# Reading a nanobody's interface with shikimate kinase

Target, shikimate kinase from Verrucomicrobiota: MEHSQDRMKEQPLKNKRNLYLIGMMGTGKSAVGRIASEKLGLSYLDSDHVIETQTGISVQEIFTRFGENKFRKLEESFVKEGHDPDGNLVSCGGGLCIAAGMLERIKTMGLVICLWANPETILTRTRSDSNRPLLQVESPLAEIKRILAERESRYLSAHKVLSTENRSIEQVAQLVIEYYLEQAH

Starting nanobody: QVQLVESGGGLVQAGGSLRLSCAASGRTRPIFGVGWFRQAPGKEREFVAVVNLVFDTTDYAHSVKGRFTISRDNAKNTVYLQMNSLKPEDTAVYYCAVRPLFPKNLGFAYWGQGTQVTVSS

Structure prediction before any mutation:
């Protein structure tokens, strides 16, 4: 008994497993991620922001000047070598996990939680964001539904899917925290 | 670690040309850019030229624009600096440097040993 407790006492806590938040825009990944990372003692990273900082140009400018495929390759590089292997909560861009192999890779690298919302809820939450391309189309709801239909099989293949419907940011963050700690045994 | 080896330096008369090479070897992370810098005796090291390997763009210091051309050969993992219309003020040790795509600190992280360029009047 004494030698077992001494070994457990001397064993360092494992570095904290990475946590990846995936899902559509408008599901609260950033707000939920900031609260959860603070309470879990994880460093908060936003994949889009890291790419923008490292390249010196915005995601919108990358798309406009160099195309979507260039941005997806940058996302692949971010996942492979652009962040530490532990200690992070990563808010993933909505398209990051969609390309072949990307979801599977992040699932081997840490815990993957999808934040979910219905298309109508996404529309309501994103309507005030003038920088979202979806708001600059004739039928934003139809476009949200189209994008979600394309992506949902990947999103639903996360380790856990948490609905944000009828929940505050704080409530969703608490669910994220509880699930993460449950898996950290 | 990446190792960088410059070559192609030497003595040349004003108006002449040289081509510098920067060969990279070893395990490398994704690279954002490769640059050339130079340092004359008693002066601070200064930027000369850069090629962005992600976006395929180039940029040059004002003092060398129109005379120097940076290019690359991906098959040989080599970047070149073609220096034409050389002037005595181009005399310096020339260094190549690599900026990784995701460095801990922004900027150039790996540097070569340098190659001397001397331009006689």

The site is mostly helical. The binder's CDR1 meets target Thr55 and Glu81, CDR2 lies against a largely nonpolar patch around Phe66 and Leu74, and CDR3 reaches Gln54, Phe78 and their neighbours. Numbering runs sequentially along each chain, with no antibody scheme. Every structure and binding outcome here is computed; nothing has been measured.

## Arginine 99 to glycine

Binder Arg99, in CDR3, hydrogen bonds to the backbone of target Gln54. The change to glycine is predicted to hurt binding badly, and the mutant finds no reliable pose. Glycine cannot supply that side-chain bond and may also loosen the loop. We keep arginine.

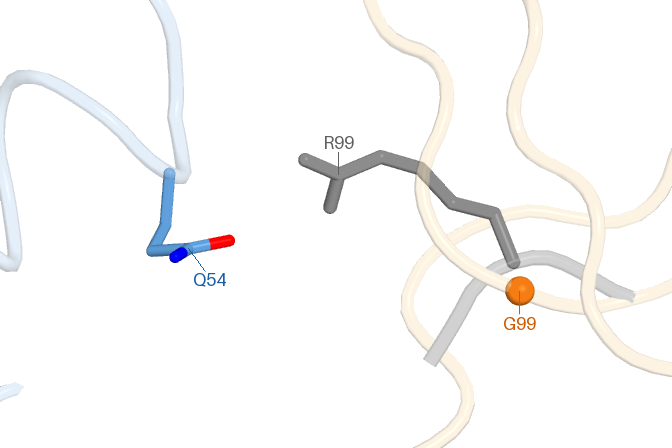
Arginine 99 to glycine near Gln54, laid onto the earlier pose, with the old side chain gray, the new orange and the target blue. Dashes in these pictures mark polar contacts in a single prediction; the description keeps to bonds found in a majority of the models.

## Phenylalanine 32 to glutamate

Binder Phe32, in CDR1, rests against target Thr55. With glutamate here, the modelled association seems to deteriorate sharply, and no convincing complex emerges. A carboxylate is probably costly to bury where a nonpolar ring sat, so phenylalanine stays.

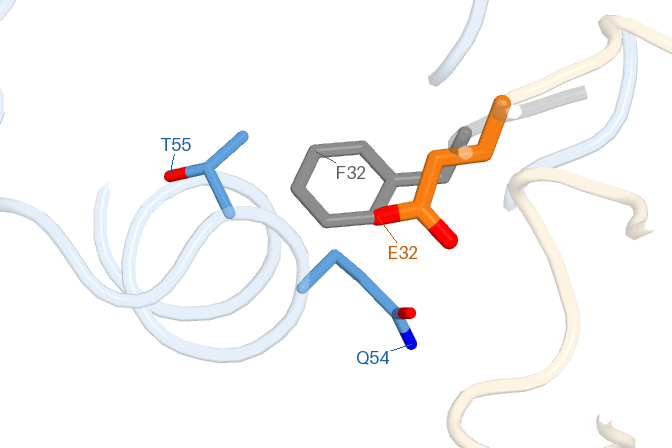
Phenylalanine 32 to glutamate, beside target Gln54 and Thr55.

## Threonine 57 to isoleucine and proline 103 to glycine

Binder Thr57, in CDR2, has no stable target contact, while Pro103, in CDR3, grazes target Gln54. Once both replacements are made, the predicted interaction is strengthened, and this becomes the best design so far.

The new isoleucine brushes target Arg65 and Phe66, and the Gly103 backbone hydrogen bonds to Gln54. Removing proline frees an amide NH and relaxes the loop, which could explain that bond, but we cannot divide the credit between the two replacements.

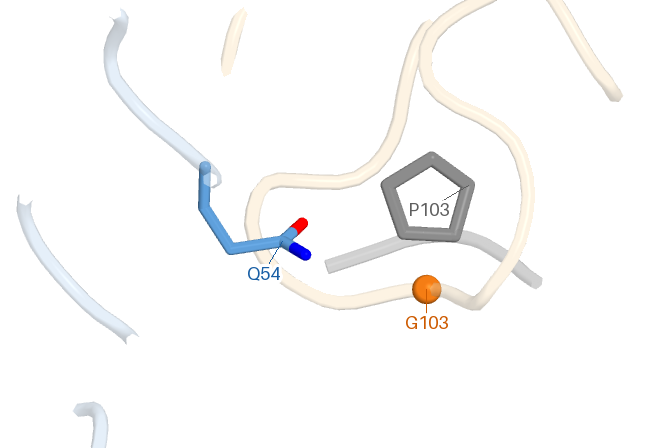
Proline 103 to glycine near target Gln54, with the old binder laid onto the new pose.

## Glycine 33 to leucine

Binder Gly33, in CDR1, makes no lasting contact with the target. Provided leucine is present, the binder's hold is expected to tighten, so we carry it forward. Leucine makes no lasting contact either, leaving the gain unexplained by the interface. It may support the binder's own loops.

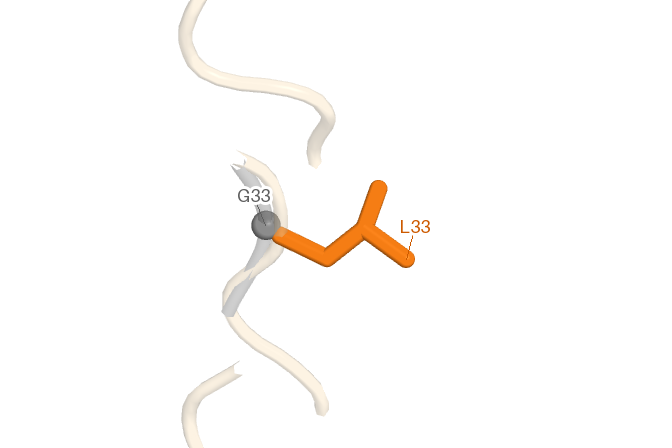
Glycine 33 to leucine, with no target residue close enough to draw.

## Proline 30 to serine

Binder Pro30, in CDR1, lies against target Glu81. The serine mutant should, by prediction, bind more tightly than the best design so far, and it takes over.

Ser30 hydrogen bonds to Glu81 through both backbone and side chain, and binder Phe102 now touches Glu81 too. Proline has no hydrogen bond donor, so providing one beside this acidic residue is a plausible source of the gain.

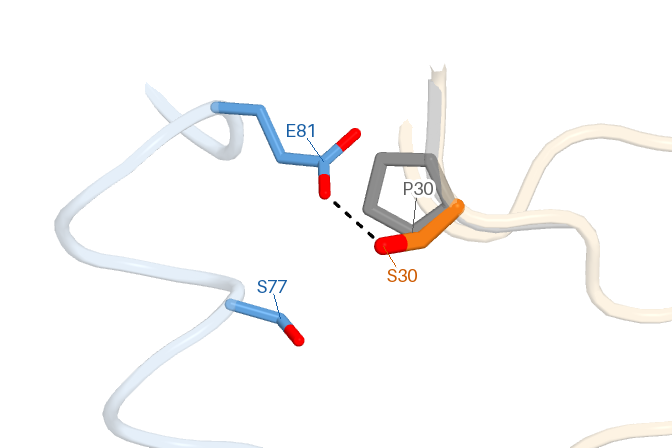
Proline 30 to serine, beside target Ser77 and Glu81.

## Isoleucine 57 to alanine and phenylalanine 102 to isoleucine

Binder Ile57 now leans on target Phe66, while Phe102, in CDR3, nestles among target Val50, Gln54, Ser77, Phe78, Glu81 and Gly82. The doubly mutated complex is predicted to be far weaker than the best design so far, with no dependable pose. Losing the well-enclosed ring is the likelier cause, though the pair cannot establish that. Neither replacement is kept.

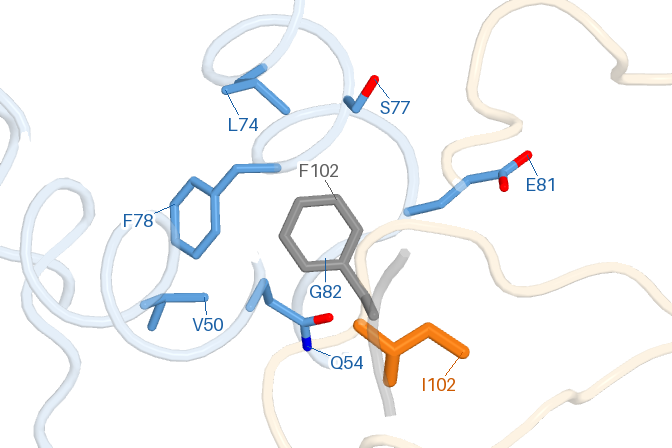
Phenylalanine 102 to isoleucine, among target Val50, Gln54, Leu74, Ser77, Phe78, Glu81 and Gly82.

## Isoleucine 57 to aspartate

Here binder Ile57, with its contact to target Phe66, is replaced alone. The change to aspartate is roughly neutral for predicted binding. Aspartate makes no persistent target contact, so the isoleucine's packing seems dispensable. That hints that Gly103 mattered more in the earlier pairing. With nothing gained, isoleucine remains.

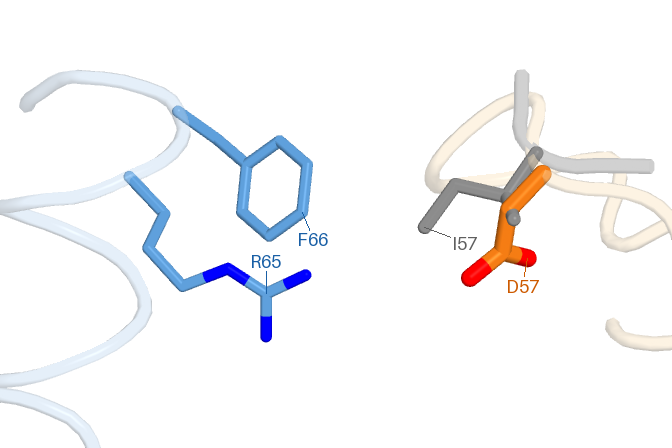
Isoleucine 57 to aspartate, near target Arg65 and Phe66.

## Phenylalanine 102 to leucine

Binder Phe102 occupies the pocket around target Val50 and Phe78. With leucine, the computed association seems to deteriorate severely, and the binder cannot be placed with confidence. Being hydrophobic is apparently not enough: the pocket probably needs the ring's size and flat shape. We retain phenylalanine.

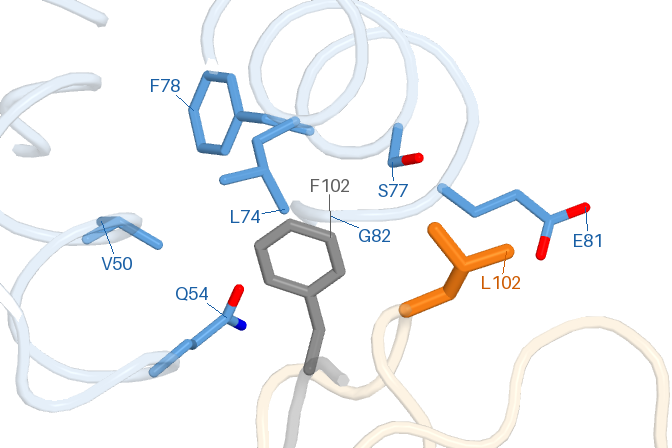
Phenylalanine 102 to leucine, in the target pocket that includes Val50, Gln54 and Phe78.

## Glycine 103 to leucine

Binder Gly103 makes a backbone hydrogen bond to target Gln54. Once leucine is introduced, the modelled interaction is undermined, and glycine stays.

The backbone bond survives, and binder Phe102 gains a contact with target Ile51 and its own backbone bond to Gln54. However, binder Leu101 loses target Leu74. The added bulk seems to shift CDR3, trading a useful contact for less valuable ones.

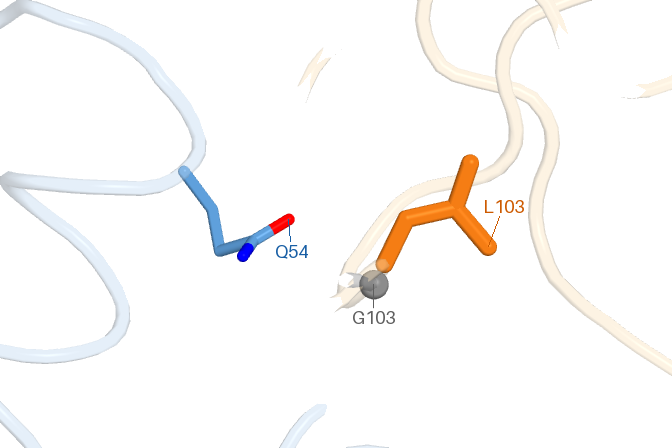
Glycine 103 to leucine, beside target Gln54.

## Phenylalanine 32 to serine and leucine 106 to valine

Binder Phe32 covers target Thr55, and Leu106, in CDR3, sits against target Gln54. Provided both replacements are present, the predicted hold loosens greatly, so both are dropped. Neither shorter side chain keeps a steady contact. Lost nonpolar packing at position 32 would fit the glutamate result, but valine may contribute too.

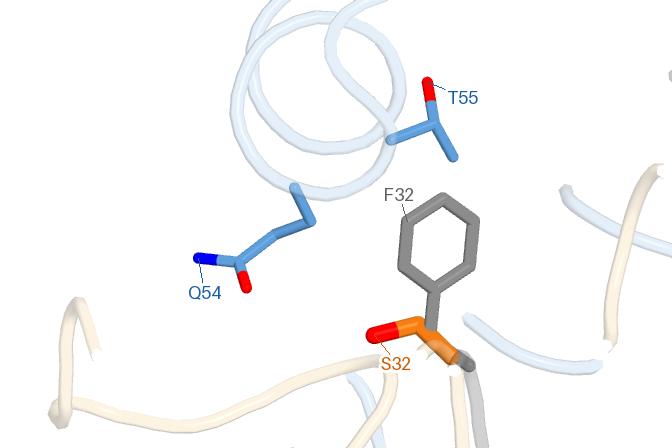
Phenylalanine 32 to serine, near target Gln54 and Thr55.

## Phenylalanine 102 to asparagine

The ring of binder Phe102 spans the target pocket from Val50 to Gly82. The asparagine mutant is expected to bind far less tightly than the best design so far, and it yields no credible pose. A small polar amide presumably leaves the pocket underfilled, much as leucine does. Phenylalanine is kept.

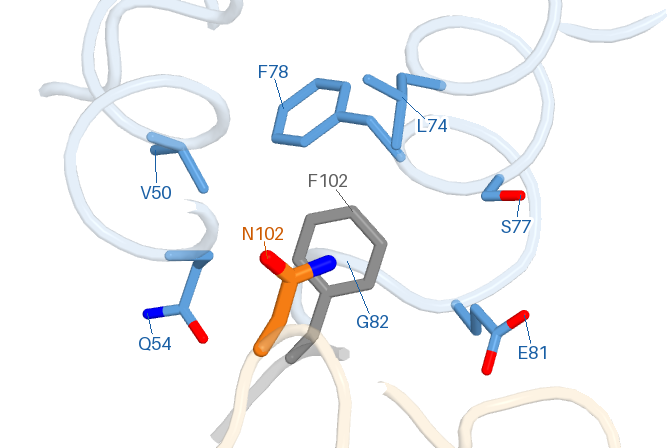
Phenylalanine 102 to asparagine, laid onto the earlier pose near target Val50, Gln54 and Phe78.

## Serine 30 to arginine and phenylalanine 32 to methionine

Binder Ser30 hydrogen bonds to target Glu81, and Phe32 contacts target Thr55. The modelled complex with both replacements is about as tight as the best design so far, which stays in place.

Arg30 preserves the backbone bond to Glu81, while its side chain bonds to target Ser77. Met32 still lies on Thr55, suggesting that a long nonpolar side chain can stand in for the ring. Binder Leu106 loses Gln54 at no evident net cost, although the replacements could be offsetting each other.

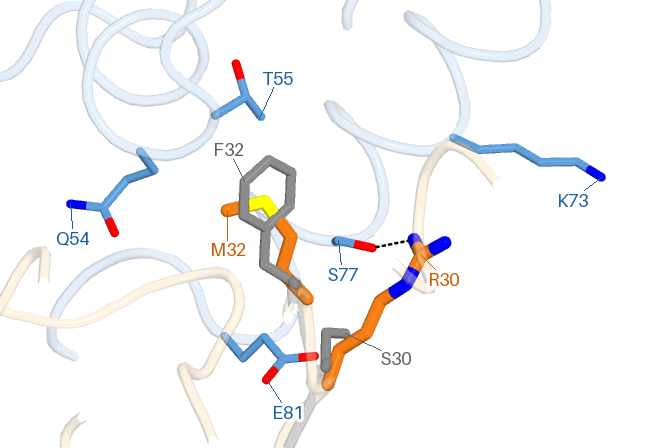
Serine 30 to arginine and phenylalanine 32 to methionine, with target Gln54, Thr55, Lys73, Ser77 and Glu81.

## Serine 30 to glutamate

Binder Ser30 engages target Glu81 through backbone and hydroxyl. The change to glutamate is essentially neutral for computed binding, and serine remains.

Glu30 keeps the backbone bond and reaches target Ser77, though its charge sits close to the like charge of Glu81. Serine, arginine and glutamate all make that backbone bond, so it probably matters more than side-chain charge.

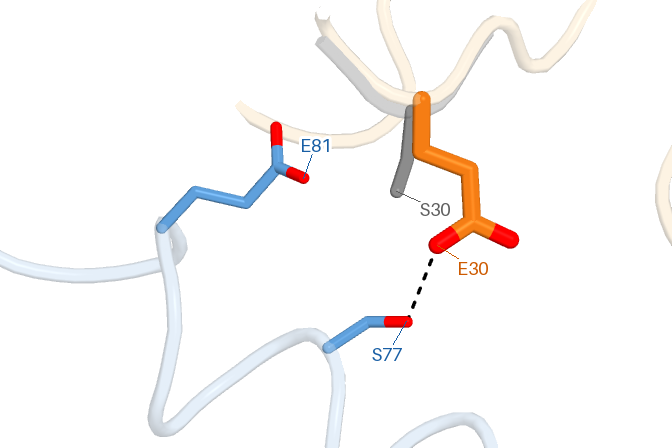
Serine 30 to glutamate, beside target Ser77 and Glu81.

## Leucine 101 to valine

Binder Leu101, in CDR3, is in contact with target Leu74. With valine, the predicted association seems to deteriorate, so we keep leucine.

Val101 only skims target Gln54 and Leu74, while binder Phe102 gains target Ile51 and loses Glu81. Valine is probably too short to pack properly, letting the loop shift.

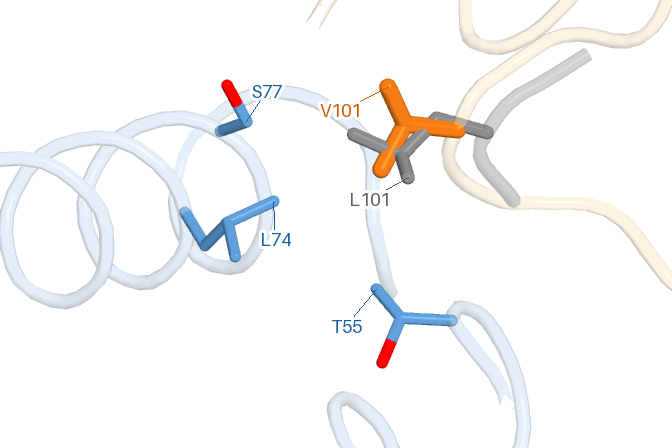
Leucine 101 to valine, near target Thr55, Leu74 and Ser77.

## Leucine 101 to asparagine

Binder Leu101 presents a nonpolar tip to target Leu74. Once it becomes asparagine, the modelled interaction is severely undermined, and no trustworthy pose remains. Asparagine is similar in shape but polar, so the position appears to need hydrophobicity as well as reach. Leucine stays.

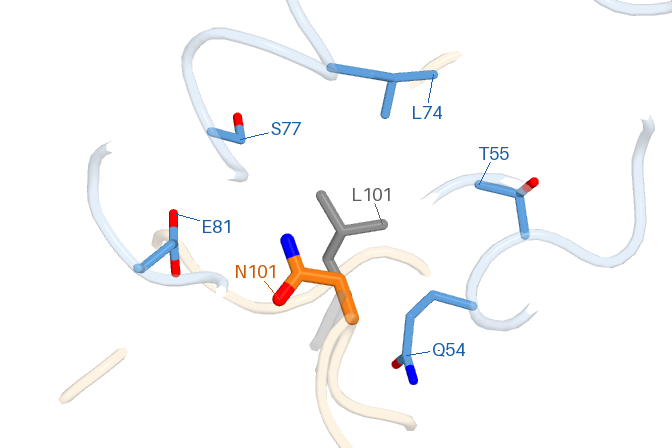
Leucine 101 to asparagine, laid onto the earlier pose near target Gln54, Thr55, Leu74, Ser77 and Glu81.

## The final design

The best design overall: QVQLVESGGGLVQAGGSLRLSCAASGRTRSIFLVGWFRQAPGKEREFVAVVNLVFDITDYAHSVKGRFTISRDNAKNTVYLQMNSLKPEDTAVYYCAVRPLFGKNLGFAYWGQGTQVTVSS

It carries Ser30, Leu33, Ile57 and Gly103, and is predicted to bind far better than the starting nanobody, with a confidently modelled interface.

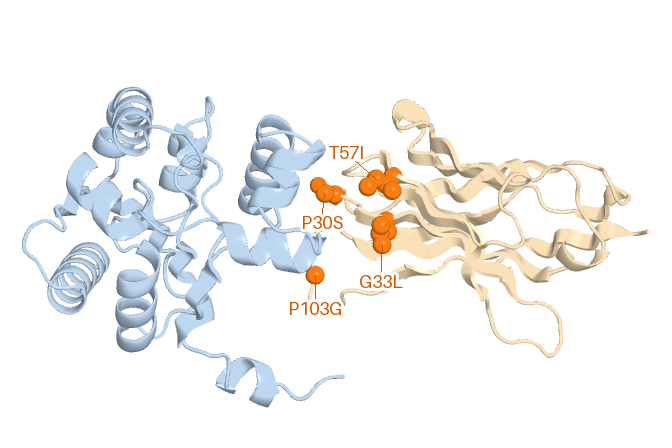
The final complex, with the target pale blue, the binder pale orange and the replaced side chains as orange spheres.

## What this target wants

The predictions favor a CDR3 with Phe102 filling the target's Val50 and Phe78 pocket, Leu101 reaching target Leu74, and Arg99 and a compact Gly103 hydrogen bonding to target Gln54. In CDR1 they favor a sizeable nonpolar residue at 32 against target Thr55, a non-proline backbone at 30 for target Glu81, and leucine over glycine at 33. In CDR2, binder Val54 and Phe55 contact target Lys70 and Leu74, with Phe55 also covering Ile62 and Phe66, though neither is tested. Binder position 57 looks tolerant.

The predictions argue against replacing the ring at 102 with a smaller side chain, shortening 101 or making it polar, stripping the side chain from 99, adding bulk at 103, and putting an acidic residue at 32.